# Reading an Interface: A Three-Helix Minibinder on a Response Regulator

The target was a response regulator from Methanobrevibacter, a member of a family of signalling proteins typically switched by phosphorylation. The binder was a 69-residue minibinder with three helices.

Target sequence: MNERILIVEDEAITALDLKYSLEELGYEIVDTVDTGQAAIDTAAEKTPDVVLMDIKLKGDMEGIEAAEVISEWHIPIIYLTANTDAATFEKSNIKGSYGFVSKPYDINKLDKTLKITINRARLEEKKLNDASGFTK

Starting binder sequence: QSVDELLAAAADKVRPLAVDDVRRKYRREGIDIDDLDEDELEEIIEEEIQEFKERFRQRPRALRYLLAQ

The two are predicted to dock like this:
Amino acid sequence: MNERILIVEDEAITALDLKYSLEELGYEIVDTVDTGQAAIDTAAEKTPDVVLMDIKLKGDMEGIEAAEVISEWHIPIIYLTANTDAATFEKSNIKGSYGFVSKPYDINKLDKTLKITINRARLEEKKLNDASGFTK
Amino acid sequence: QSVDELLAAAADKVRPLAVDDVRRKYRREGIDIDDLDEDELEEIIEEEIQEFKERFRQRPRALRYLLAQ
């Protein structure tokens, strides 16, 4: 069973490295895109299990806005950031499950964060479905 | 086939991507790299290539993957 990832990264060599590293871990990469708009369009089309979003995309508000749109569809977001200080990391108003990983990333930390974030999103989805019924 | 030969081949393959990355970085600052002096631009691209080589020197399977792209 392969978790499906959309990579949003505007540095082409970094995107290839991420794709290779995550495929080696058993993930499926549904696409790599380099703009917030392409991320929105591809997430709608391919419905990944998670979006891996580089927070330092050019047009930084576009990346954050894209993540907010995608999160409305209950697709979790993981931010990649070059800034290691959590107090300077500006979280967007992301609905549901999210995570972050500092650059330069540790592939094992990224793997762990992916698993936690996806699992949290699935539990939230199950809770919403259960809340529509009555006990017993 | 040596790691140095693999790195050189991979660097040649990714050079257009390195140029794209440099073009994007400079455009964000309002600079079209086509307006730069040829020697200056070559130096900037070579720095990107050296970073690529340092990043991938210990990763021959990743280099083979990149060559297949």

## The site on the target

The target offered a helical stretch from Ala12 to Glu23, with Asp10, Glu11, Asp34 and Lys56 in nearby loops. Ala12, Ile13 and Leu16 supplied nonpolar surface, Tyr20 an aromatic ring, and Asp10, Asp17 and Asp34 negative charge.

In the starting design, binder helix 1 covered the Asp10 end, helix 2 lay over Ile13, and helix 3 reached Leu16 and Tyr20. All structures and outcomes here, binding included, were computed by models; none was measured in a laboratory.

## Helix 1 at the acidic end

The first candidate carried three helix 1 mutations: phenylalanine in place of Leu17, leucine in place of Ala18, and glutamic acid in place of Asp21. The predicted effect was negative, so the current lead stayed as it was. Leu17 had packed against target Ala12, Ala18 had only brushed Ile13, and Asp21 had touched Glu11 and Ala12 while its side chain hydrogen-bonded to the backbone of Ala12. The model gave no dependable placement for the new side chains. Perhaps glutamic acid, which keeps the charge but is longer, fitted less well than Asp21.

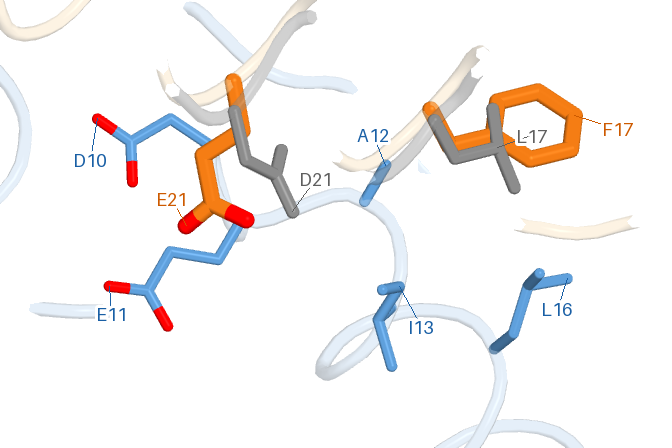
Binder mutations Asp21 to glutamic acid and Leu17 to phenylalanine, laid onto the earlier pose, near target Asp10, Glu11, Ala12, Ile13 and Leu16; old side chains are gray, new ones orange and target residues blue. Throughout, dashed lines are the polar contacts of just the one model drawn; only those that persist from model to model count as bonds in the text.

The next candidate had lysine in place of Asp21, arginine in place of Lys25, and histidine in place of Arg55 on helix 2. The predicted effect was strongly negative, and none of the three was kept. Asp21 had made the contacts just described, Lys25 had no steady partner, and Arg55 had hydrogen-bonded to target Thr14. No reliable new pose emerged. Lysine is also much longer than aspartic acid, which may have cost the compact fit at position 21.

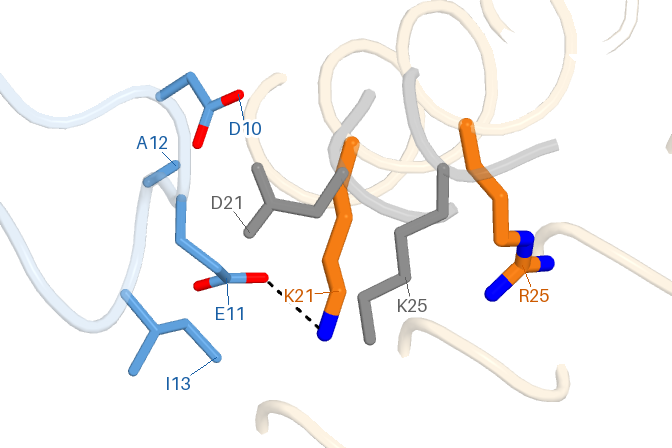
Binder mutations Asp21 to lysine and Lys25 to arginine, near target Asp10, Glu11, Ala12 and Ile13.

Then came lysine in place of Arg24, tyrosine in place of Lys25, and alanine in place of Arg55. The predicted effect was negative; the current lead was unchanged. Arg24 had packed on target Asp10, hydrogen-bonded to its backbone and formed a salt bridge with Asp34. Arg55 had again been the partner of Thr14. The new contacts could not be placed with confidence, but alanine's side chain cannot hydrogen-bond, a plausible part of the loss.

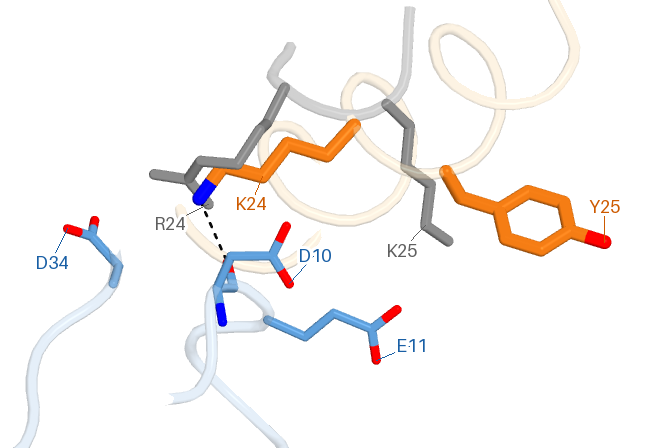
Binder mutations Arg24 to lysine and Lys25 to tyrosine, near target Asp10, Glu11 and Asp34.

## Helix 3 over Tyr20

This candidate combined tryptophan in place of Asp21 with two helix 3 mutations, leucine in place of Ala62 and histidine in place of Tyr65. Here too the predicted effect was negative, and nothing was carried forward. Ala62 and Tyr65 had both packed on target Tyr20, while Asp21 held the Ala12 backbone. The variant's pose was uncertain. Tryptophan is bulky and uncharged, so it was probably a poor stand-in for Asp21, though the three mutations cannot be separated.

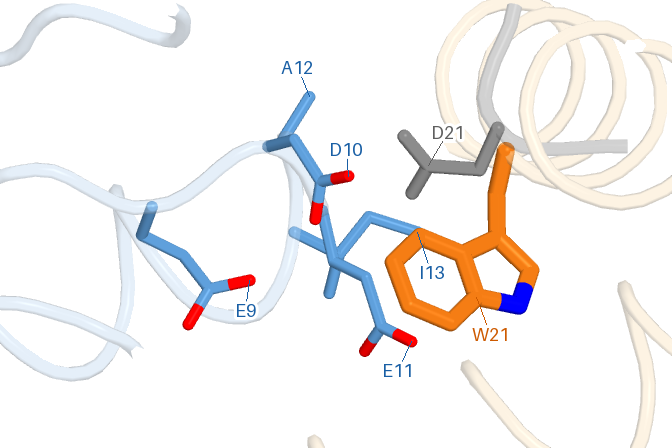
Binder mutation Asp21 to tryptophan, laid onto the earlier pose, near target Glu9, Asp10, Glu11, Ala12 and Ile13.

Leucine in place of Ala62 returned in the following candidate, this time with leucine in place of Asp20 on helix 1. The predicted effect was positive, and both mutations entered the current lead. Ala62 had touched only Tyr20; Leu62 packed on Leu16, Asp17 and Tyr20. Leu20, where Asp20 had no steady contact, just grazed Asp34. Elsewhere, Arg55 exchanged its Thr14 hydrogen bond for a salt bridge with Glu11, and Arg61 lost its salt bridge with Glu24. The larger nonpolar side chain at position 62 probably helped by covering more surface, but Leu20 may share the credit.

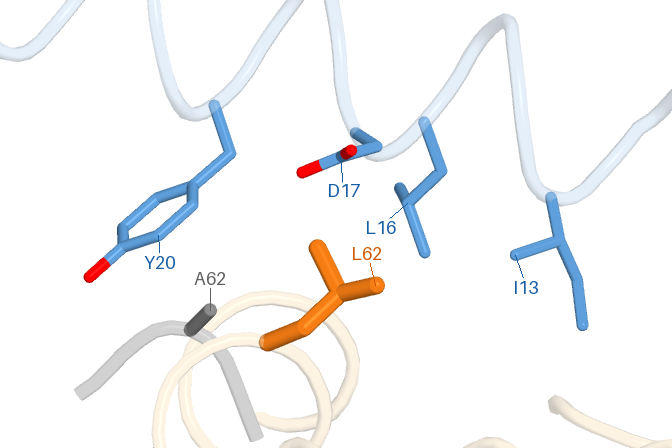
Binder mutation Ala62 to leucine, near target Ile13, Leu16, Asp17 and Tyr20.

## Helix 2 and the loop beside Asp17

Next, glutamic acid replaced Gln50 and histidine replaced Phe52 on helix 2, with lysine in place of Arg59 in the loop that follows. The predicted effect was positive, and all three joined the current lead. Position 50 had no steady target contact before or after. His52 still packed on Ile13, as Phe52 had. Lys59 preserved the salt bridge with Asp17 and also packed against it, while Arg55 regained its hydrogen bond to Thr14. Lysine's positive charge suits Asp17, but arginine's did too, so the contacts do not show which mutation brought the gain.

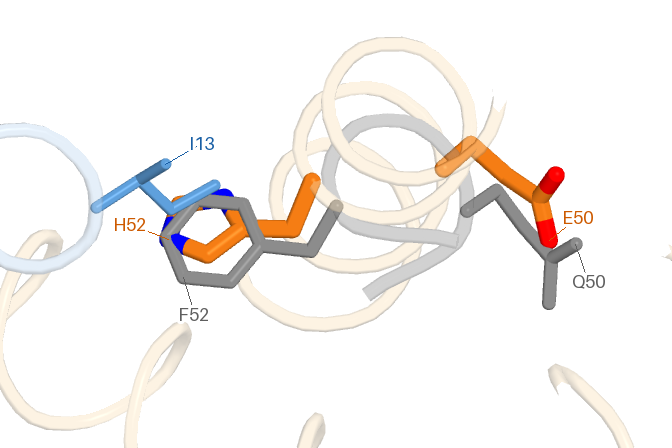
Binder mutations Phe52 to histidine and Gln50 to glutamic acid, near target Ile13.

## Between Asp10 and the Leu16 patch

Another candidate had proline in place of Arg27, glutamic acid in place of Arg28, and phenylalanine in place of Leu62. The predicted effect was strongly negative, leaving the current lead intact. Arg27 had lightly touched target Thr35, Arg28 had formed a salt bridge with Asp10, and Leu62 had covered Leu16, Asp17 and Tyr20. None of the replacements found a trustworthy position. Proline tends to disrupt helices, so it may have disturbed helix 1 itself.

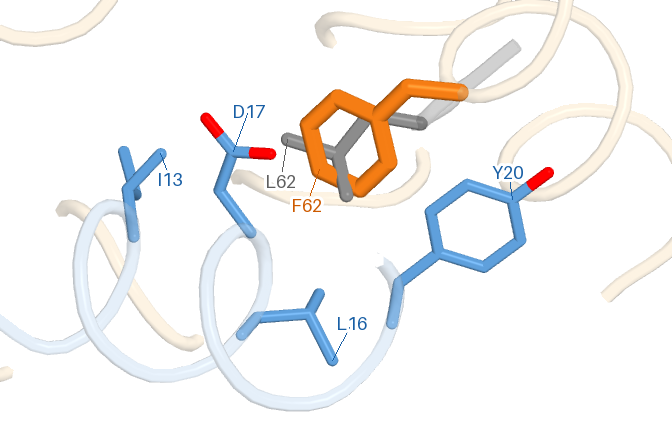
Binder mutation Leu62 to phenylalanine, near target Ile13, Leu16, Asp17 and Tyr20.

One mutation per helix followed: valine in place of Leu17, methionine in place of Phe56, and lysine in place of Tyr65. For this set the predicted effect was strongly negative, and the current lead held. Leu17 had packed on Ala12, and Phe56 on Ile13 and Leu16. Tyr65 had packed on Leu16 and Tyr20 and hydrogen-bonded to Glu23. The replacements had no dependable pose. Lysine lacks tyrosine's aromatic ring, which probably weakened the packing there.

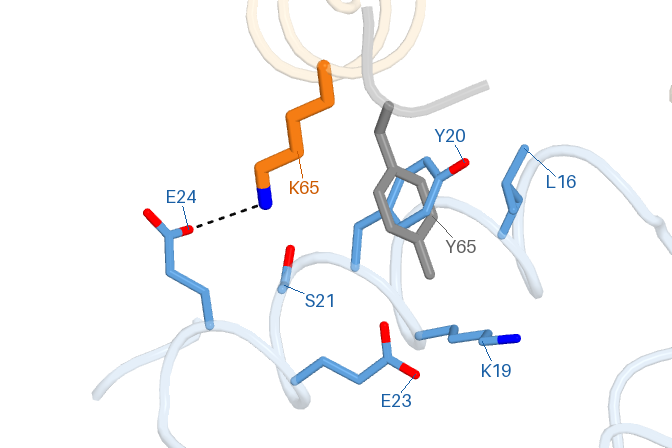
Binder mutation Tyr65 to lysine, near target Leu16, Lys19, Tyr20, Ser21, Glu23 and Glu24.

The candidate after that placed phenylalanine at Arg28, asparagine at Phe56, and isoleucine at Leu62. Its predicted effect was strongly negative, and the mutations were dropped. Before them, Arg28 paired with Asp10, Phe56 packed on Ile13 and Leu16, and Leu62 covered Leu16, Asp17 and Tyr20. The new arrangement was unresolved. Phenylalanine has no charge to pair with Asp10, a likely contributor to the fall.

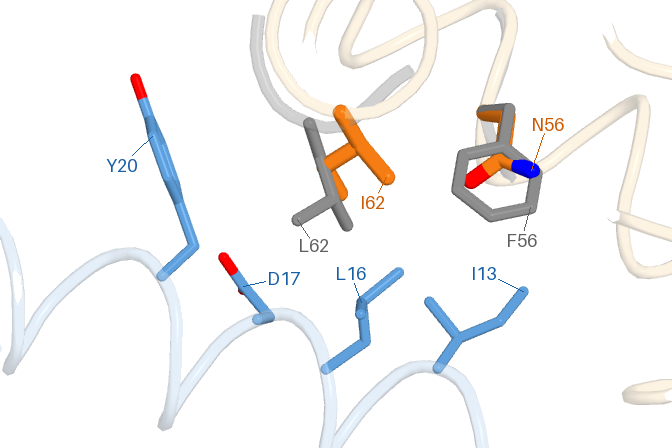
Binder mutations Leu62 to isoleucine and Phe56 to asparagine, laid onto the earlier pose, near target Ile13, Leu16, Asp17 and Tyr20.

## Position 24 and its neighbours

A pair was tried next: methionine in place of Arg24 and leucine in place of Phe56. The predicted effect was neutral, so neither mutation was adopted. Met24 kept its packing on Asp10 and Asp34 but lost Arg24's salt bridge with Asp34. Leu56 still met Ile13 but no longer Leu16. Packing by methionine may have made up for the lost charge pair, though the two mutations were not tested apart.

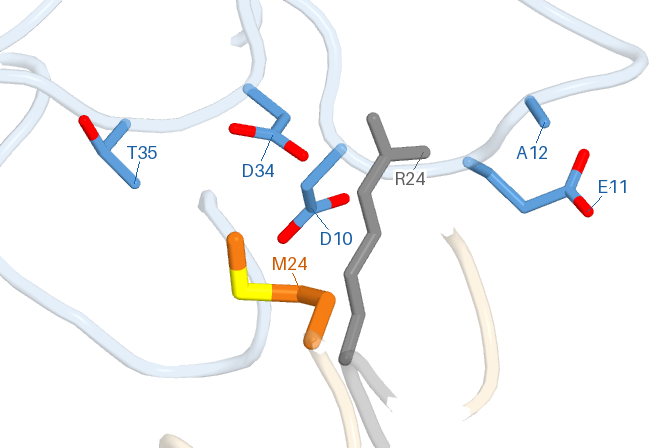
Binder mutation Arg24 to methionine, near target Asp10, Glu11, Ala12, Asp34 and Thr35.

Methionine in place of Arg24 appeared again, now with phenylalanine in place of Leu41 on helix 2 and glutamic acid in place of Arg61 on helix 3. The predicted effect was positive, and all three were carried forward. Met24 packed on Asp10 alone, and position 41 touched nothing on the target in either form. Glu61 kept the packing on Tyr20 but gave up Arg61's hydrogen bond to Tyr20 and salt bridge with Glu24. Meanwhile Leu17 reached Ile13, Leu20 reached Ala12, and Asp21's side chain added a hydrogen bond to the backbone of Ile13. These helix 1 gains accompany the improvement, but the contacts do not reveal which mutation produced it.

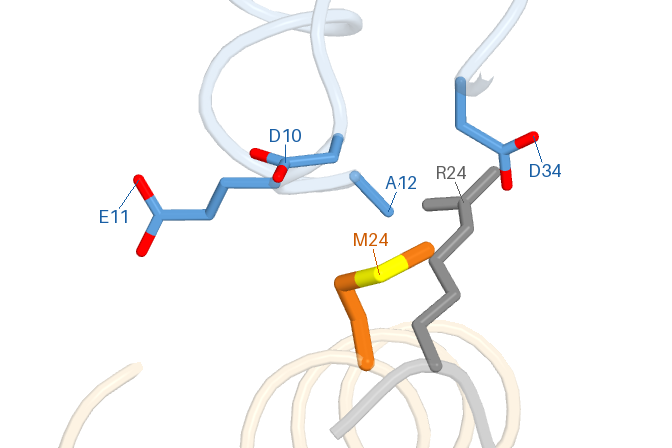
Binder mutation Arg24 to methionine, near target Asp10, Glu11, Ala12 and Asp34.

## The Asp17 pairing and the helix 1 to helix 2 seam

The next candidate had phenylalanine in place of Arg55, glutamic acid in place of Lys59, and phenylalanine in place of Leu66. The predicted effect was strongly negative, and the current lead remained. Arg55 had formed salt bridges with Glu11 and Asp17, Lys59 had paired with Asp17 and hydrogen-bonded to Ser21, and Leu66 had packed on Leu16. The variant settled elsewhere on the target: Phe55 met Asn108, Lys109 and Lys112, Glu59 paired with Lys109, and Phe66 touched Ile116. Glutamic acid would repel Asp17, which may have helped push the binder off the original site.

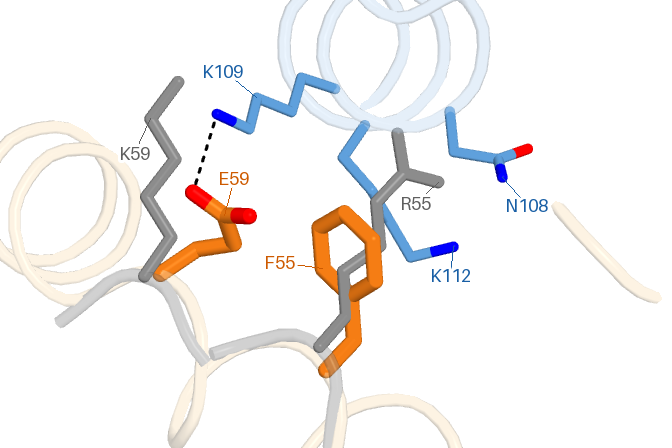
Binder mutations Arg55 to phenylalanine and Lys59 to glutamic acid, with the old binder laid onto the new pose, near target Asn108, Lys109 and Lys112.

Methionine in place of Ala9, lysine in place of Arg28, and isoleucine in place of His52 came next. The predicted effect was negative, and all three were set aside. Position 9 had no steady contact in either form, and Lys28 kept the salt bridge with Asp10. Ile52 only skimmed Ile13, where His52 had packed. Leu17 and Leu20 also lost their contacts with Ala12 and Ile13. The retained charge at position 28 evidently was not enough, though the contacts do not single out a cause.

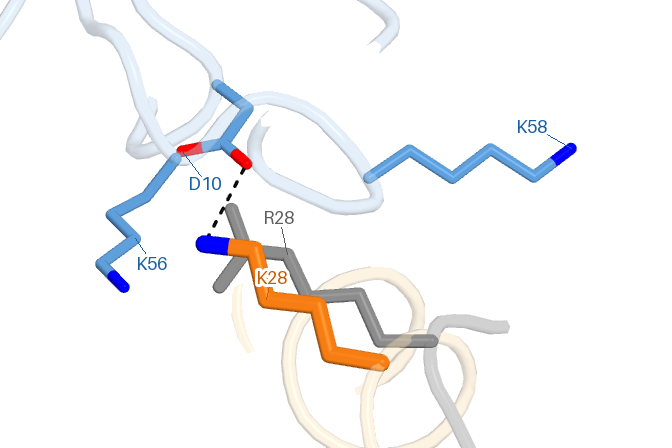
Binder mutation Arg28 to lysine, near target Asp10, Lys56 and Lys58.

## The aromatic contacts of helices 2 and 3

This candidate had tyrosine in place of His52, tryptophan in place of Phe56, and asparagine in place of Tyr65. The predicted effect was strongly negative; the current lead was retained. His52 had packed on Ile13, Phe56 on Ile13 and Leu16, and Tyr65 on Leu16 and Tyr20 with a hydrogen bond to Glu23. No confident picture replaced these contacts. Asparagine is small and not aromatic, so it probably covered less of Leu16 and Tyr20.

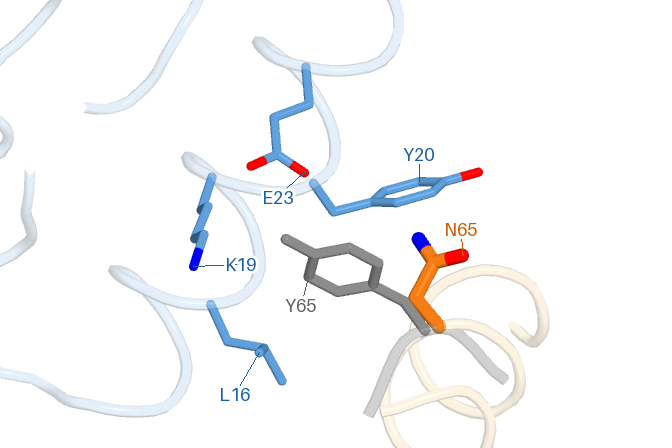
Binder mutation Tyr65 to asparagine, laid onto the earlier pose, near target Leu16, Lys19, Tyr20 and Glu23.

Methionine then replaced Arg28, tryptophan replaced Glu61, and arginine replaced Leu62. Once more the predicted effect was strongly negative, with nothing kept. Arg28 had paired with Asp10, Glu61 had packed on Tyr20, and Leu62 had covered Leu16, Asp17 and Tyr20. The replacements' positions were too uncertain to interpret. Arginine at position 62 puts a charge where a nonpolar side chain had met Leu16, a plausible penalty.

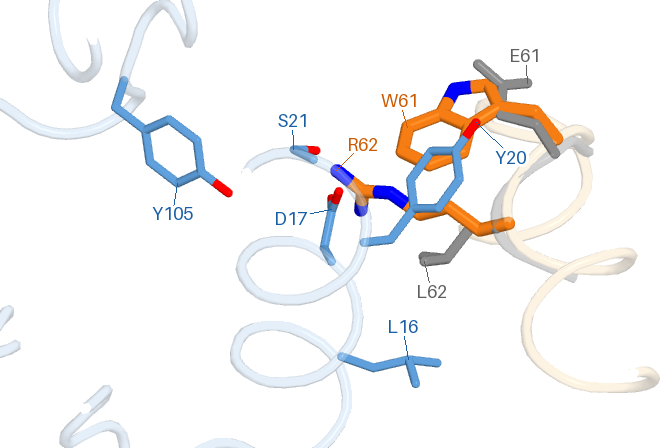
Binder mutations Leu62 to arginine and Glu61 to tryptophan, laid onto the earlier pose, near target Leu16, Asp17, Tyr20, Ser21 and Tyr105.

Lysine in place of Arg28 and isoleucine in place of His52 were then tested without the mutation at position 9. The predicted effect was negative, and the current lead stood. Lys28 now had no steady contact, and Ile52 again only skimmed Ile13. Asp21 lost its hydrogen bond to the Ile13 backbone and Lys59 its bond to Ser21, although Leu62 gained contact with Ile13. The pair was therefore predicted to be unfavorable even without Met9; which member mattered more remains open.

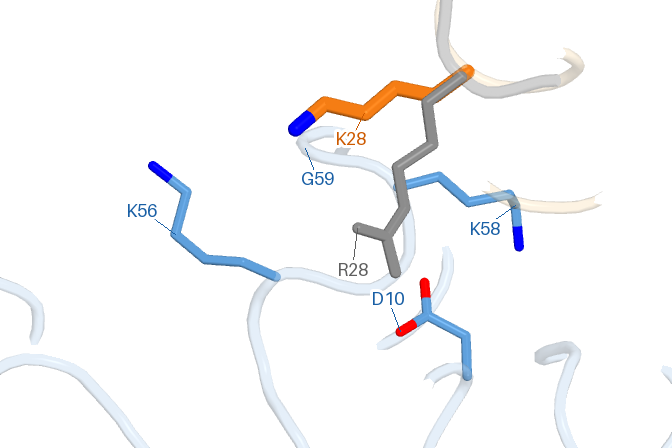
Binder mutation Arg28 to lysine, near target Asp10, Lys56, Lys58 and Gly59.

Another pair put tyrosine in place of His52 and phenylalanine in place of Tyr65. The predicted effect was strongly negative, so both were discarded. Tyr52 packed on Ile13 and its side chain added a hydrogen bond to that residue's backbone. Phe65 kept Leu16 and Tyr20 and gained Lys19, but lost the bond to Glu23. Helix 1 also lost contacts with Ala12 and Ile13. Phenylalanine lacks tyrosine's hydroxyl group, so the missing Glu23 bond may be part of the cost.

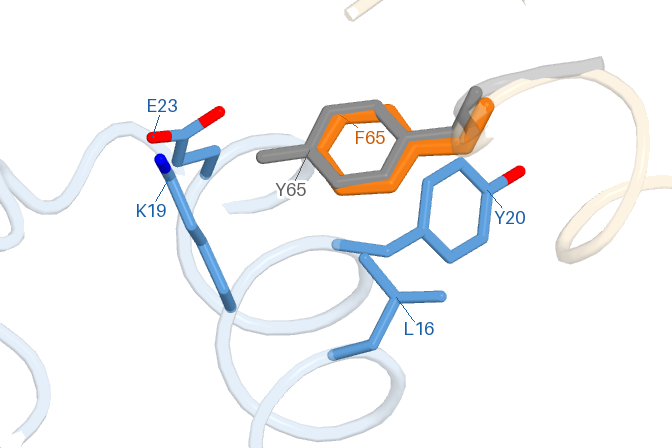
Binder mutation Tyr65 to phenylalanine, near target Leu16, Lys19, Tyr20 and Glu23.

A further candidate had glutamic acid in place of Lys59, histidine in place of Tyr65, and aspartic acid in place of Leu66. The predicted effect was strongly negative, and the current lead was unchanged. Lys59 had paired with Asp17, Tyr65 had joined Leu16, Tyr20 and Glu23, and Leu66 had packed on Leu16. No dependable pose replaced them. Aspartic acid at position 66 would set a charge against nonpolar Leu16, a likely handicap.

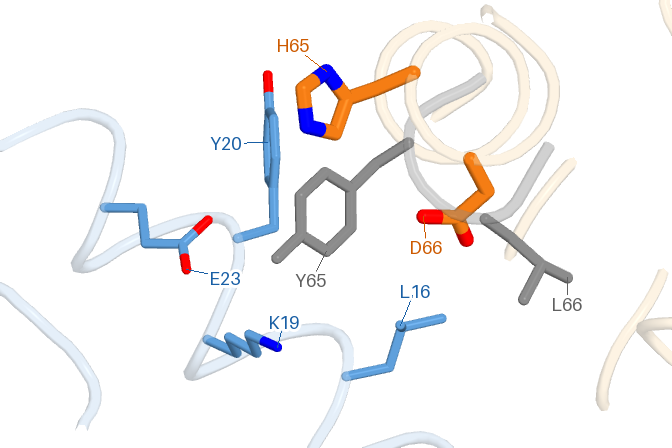
Binder mutations Tyr65 to histidine and Leu66 to aspartic acid, laid onto the earlier pose, near target Leu16, Lys19, Tyr20 and Glu23.

## The best design

The best design overall was the lead that already carried Leu20, Met24, Phe41, Glu50, His52, Lys59, Glu61 and Leu62. Compared with the starting design, its predicted effect was strongly positive, and its modelled interface was confident.

Best binder sequence: QSVDELLAAAADKVRPLAVLDVRMKYRREGIDIDDLDEDEFEEIIEEEIEEHKERFRQKPELLRYLLAQ

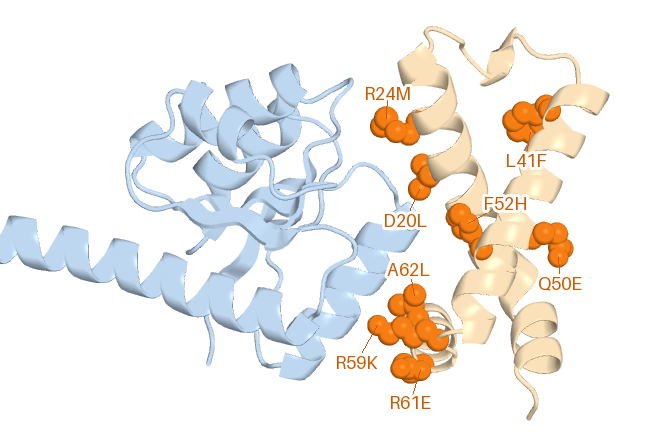
The whole final complex, with the target in pale blue, the binder in pale orange, and the side chains that differ from the start as orange spheres.

## What this target wants from a binder

The predictions favor a binder that matches both the nonpolar and the acidic parts of the site. On helix 1, they favor leucine at position 17 against Ala12 and Ile13, and compact aspartic acid at position 21, bonded to the backbone there. Arginine at position 28 suits Asp10; even lysine came with a loss, though always alongside isoleucine at position 52. Position 24 tolerated methionine in place of arginine.

On helix 2, they favor Arg55 near Glu11, Thr14 and Asp17, and Phe56 over Ile13 and Leu16, where leucine was neutral in its one trial. His52 did better than isoleucine or tyrosine, always in combination. In the loop, position 59 needs a positive charge for Asp17, and glutamic acid is best avoided.

On helix 3, leucine at positions 62 and 66 suits the surface around Leu16, while Tyr65 offers both a ring for Leu16 and Tyr20 and a hydroxyl for Glu23. Charged replacements at 62 and 66 are poor bets, as is any tested substitute for Tyr65. Most mutations were tried together, so these preferences are firmer for the interface as a whole than for any single residue.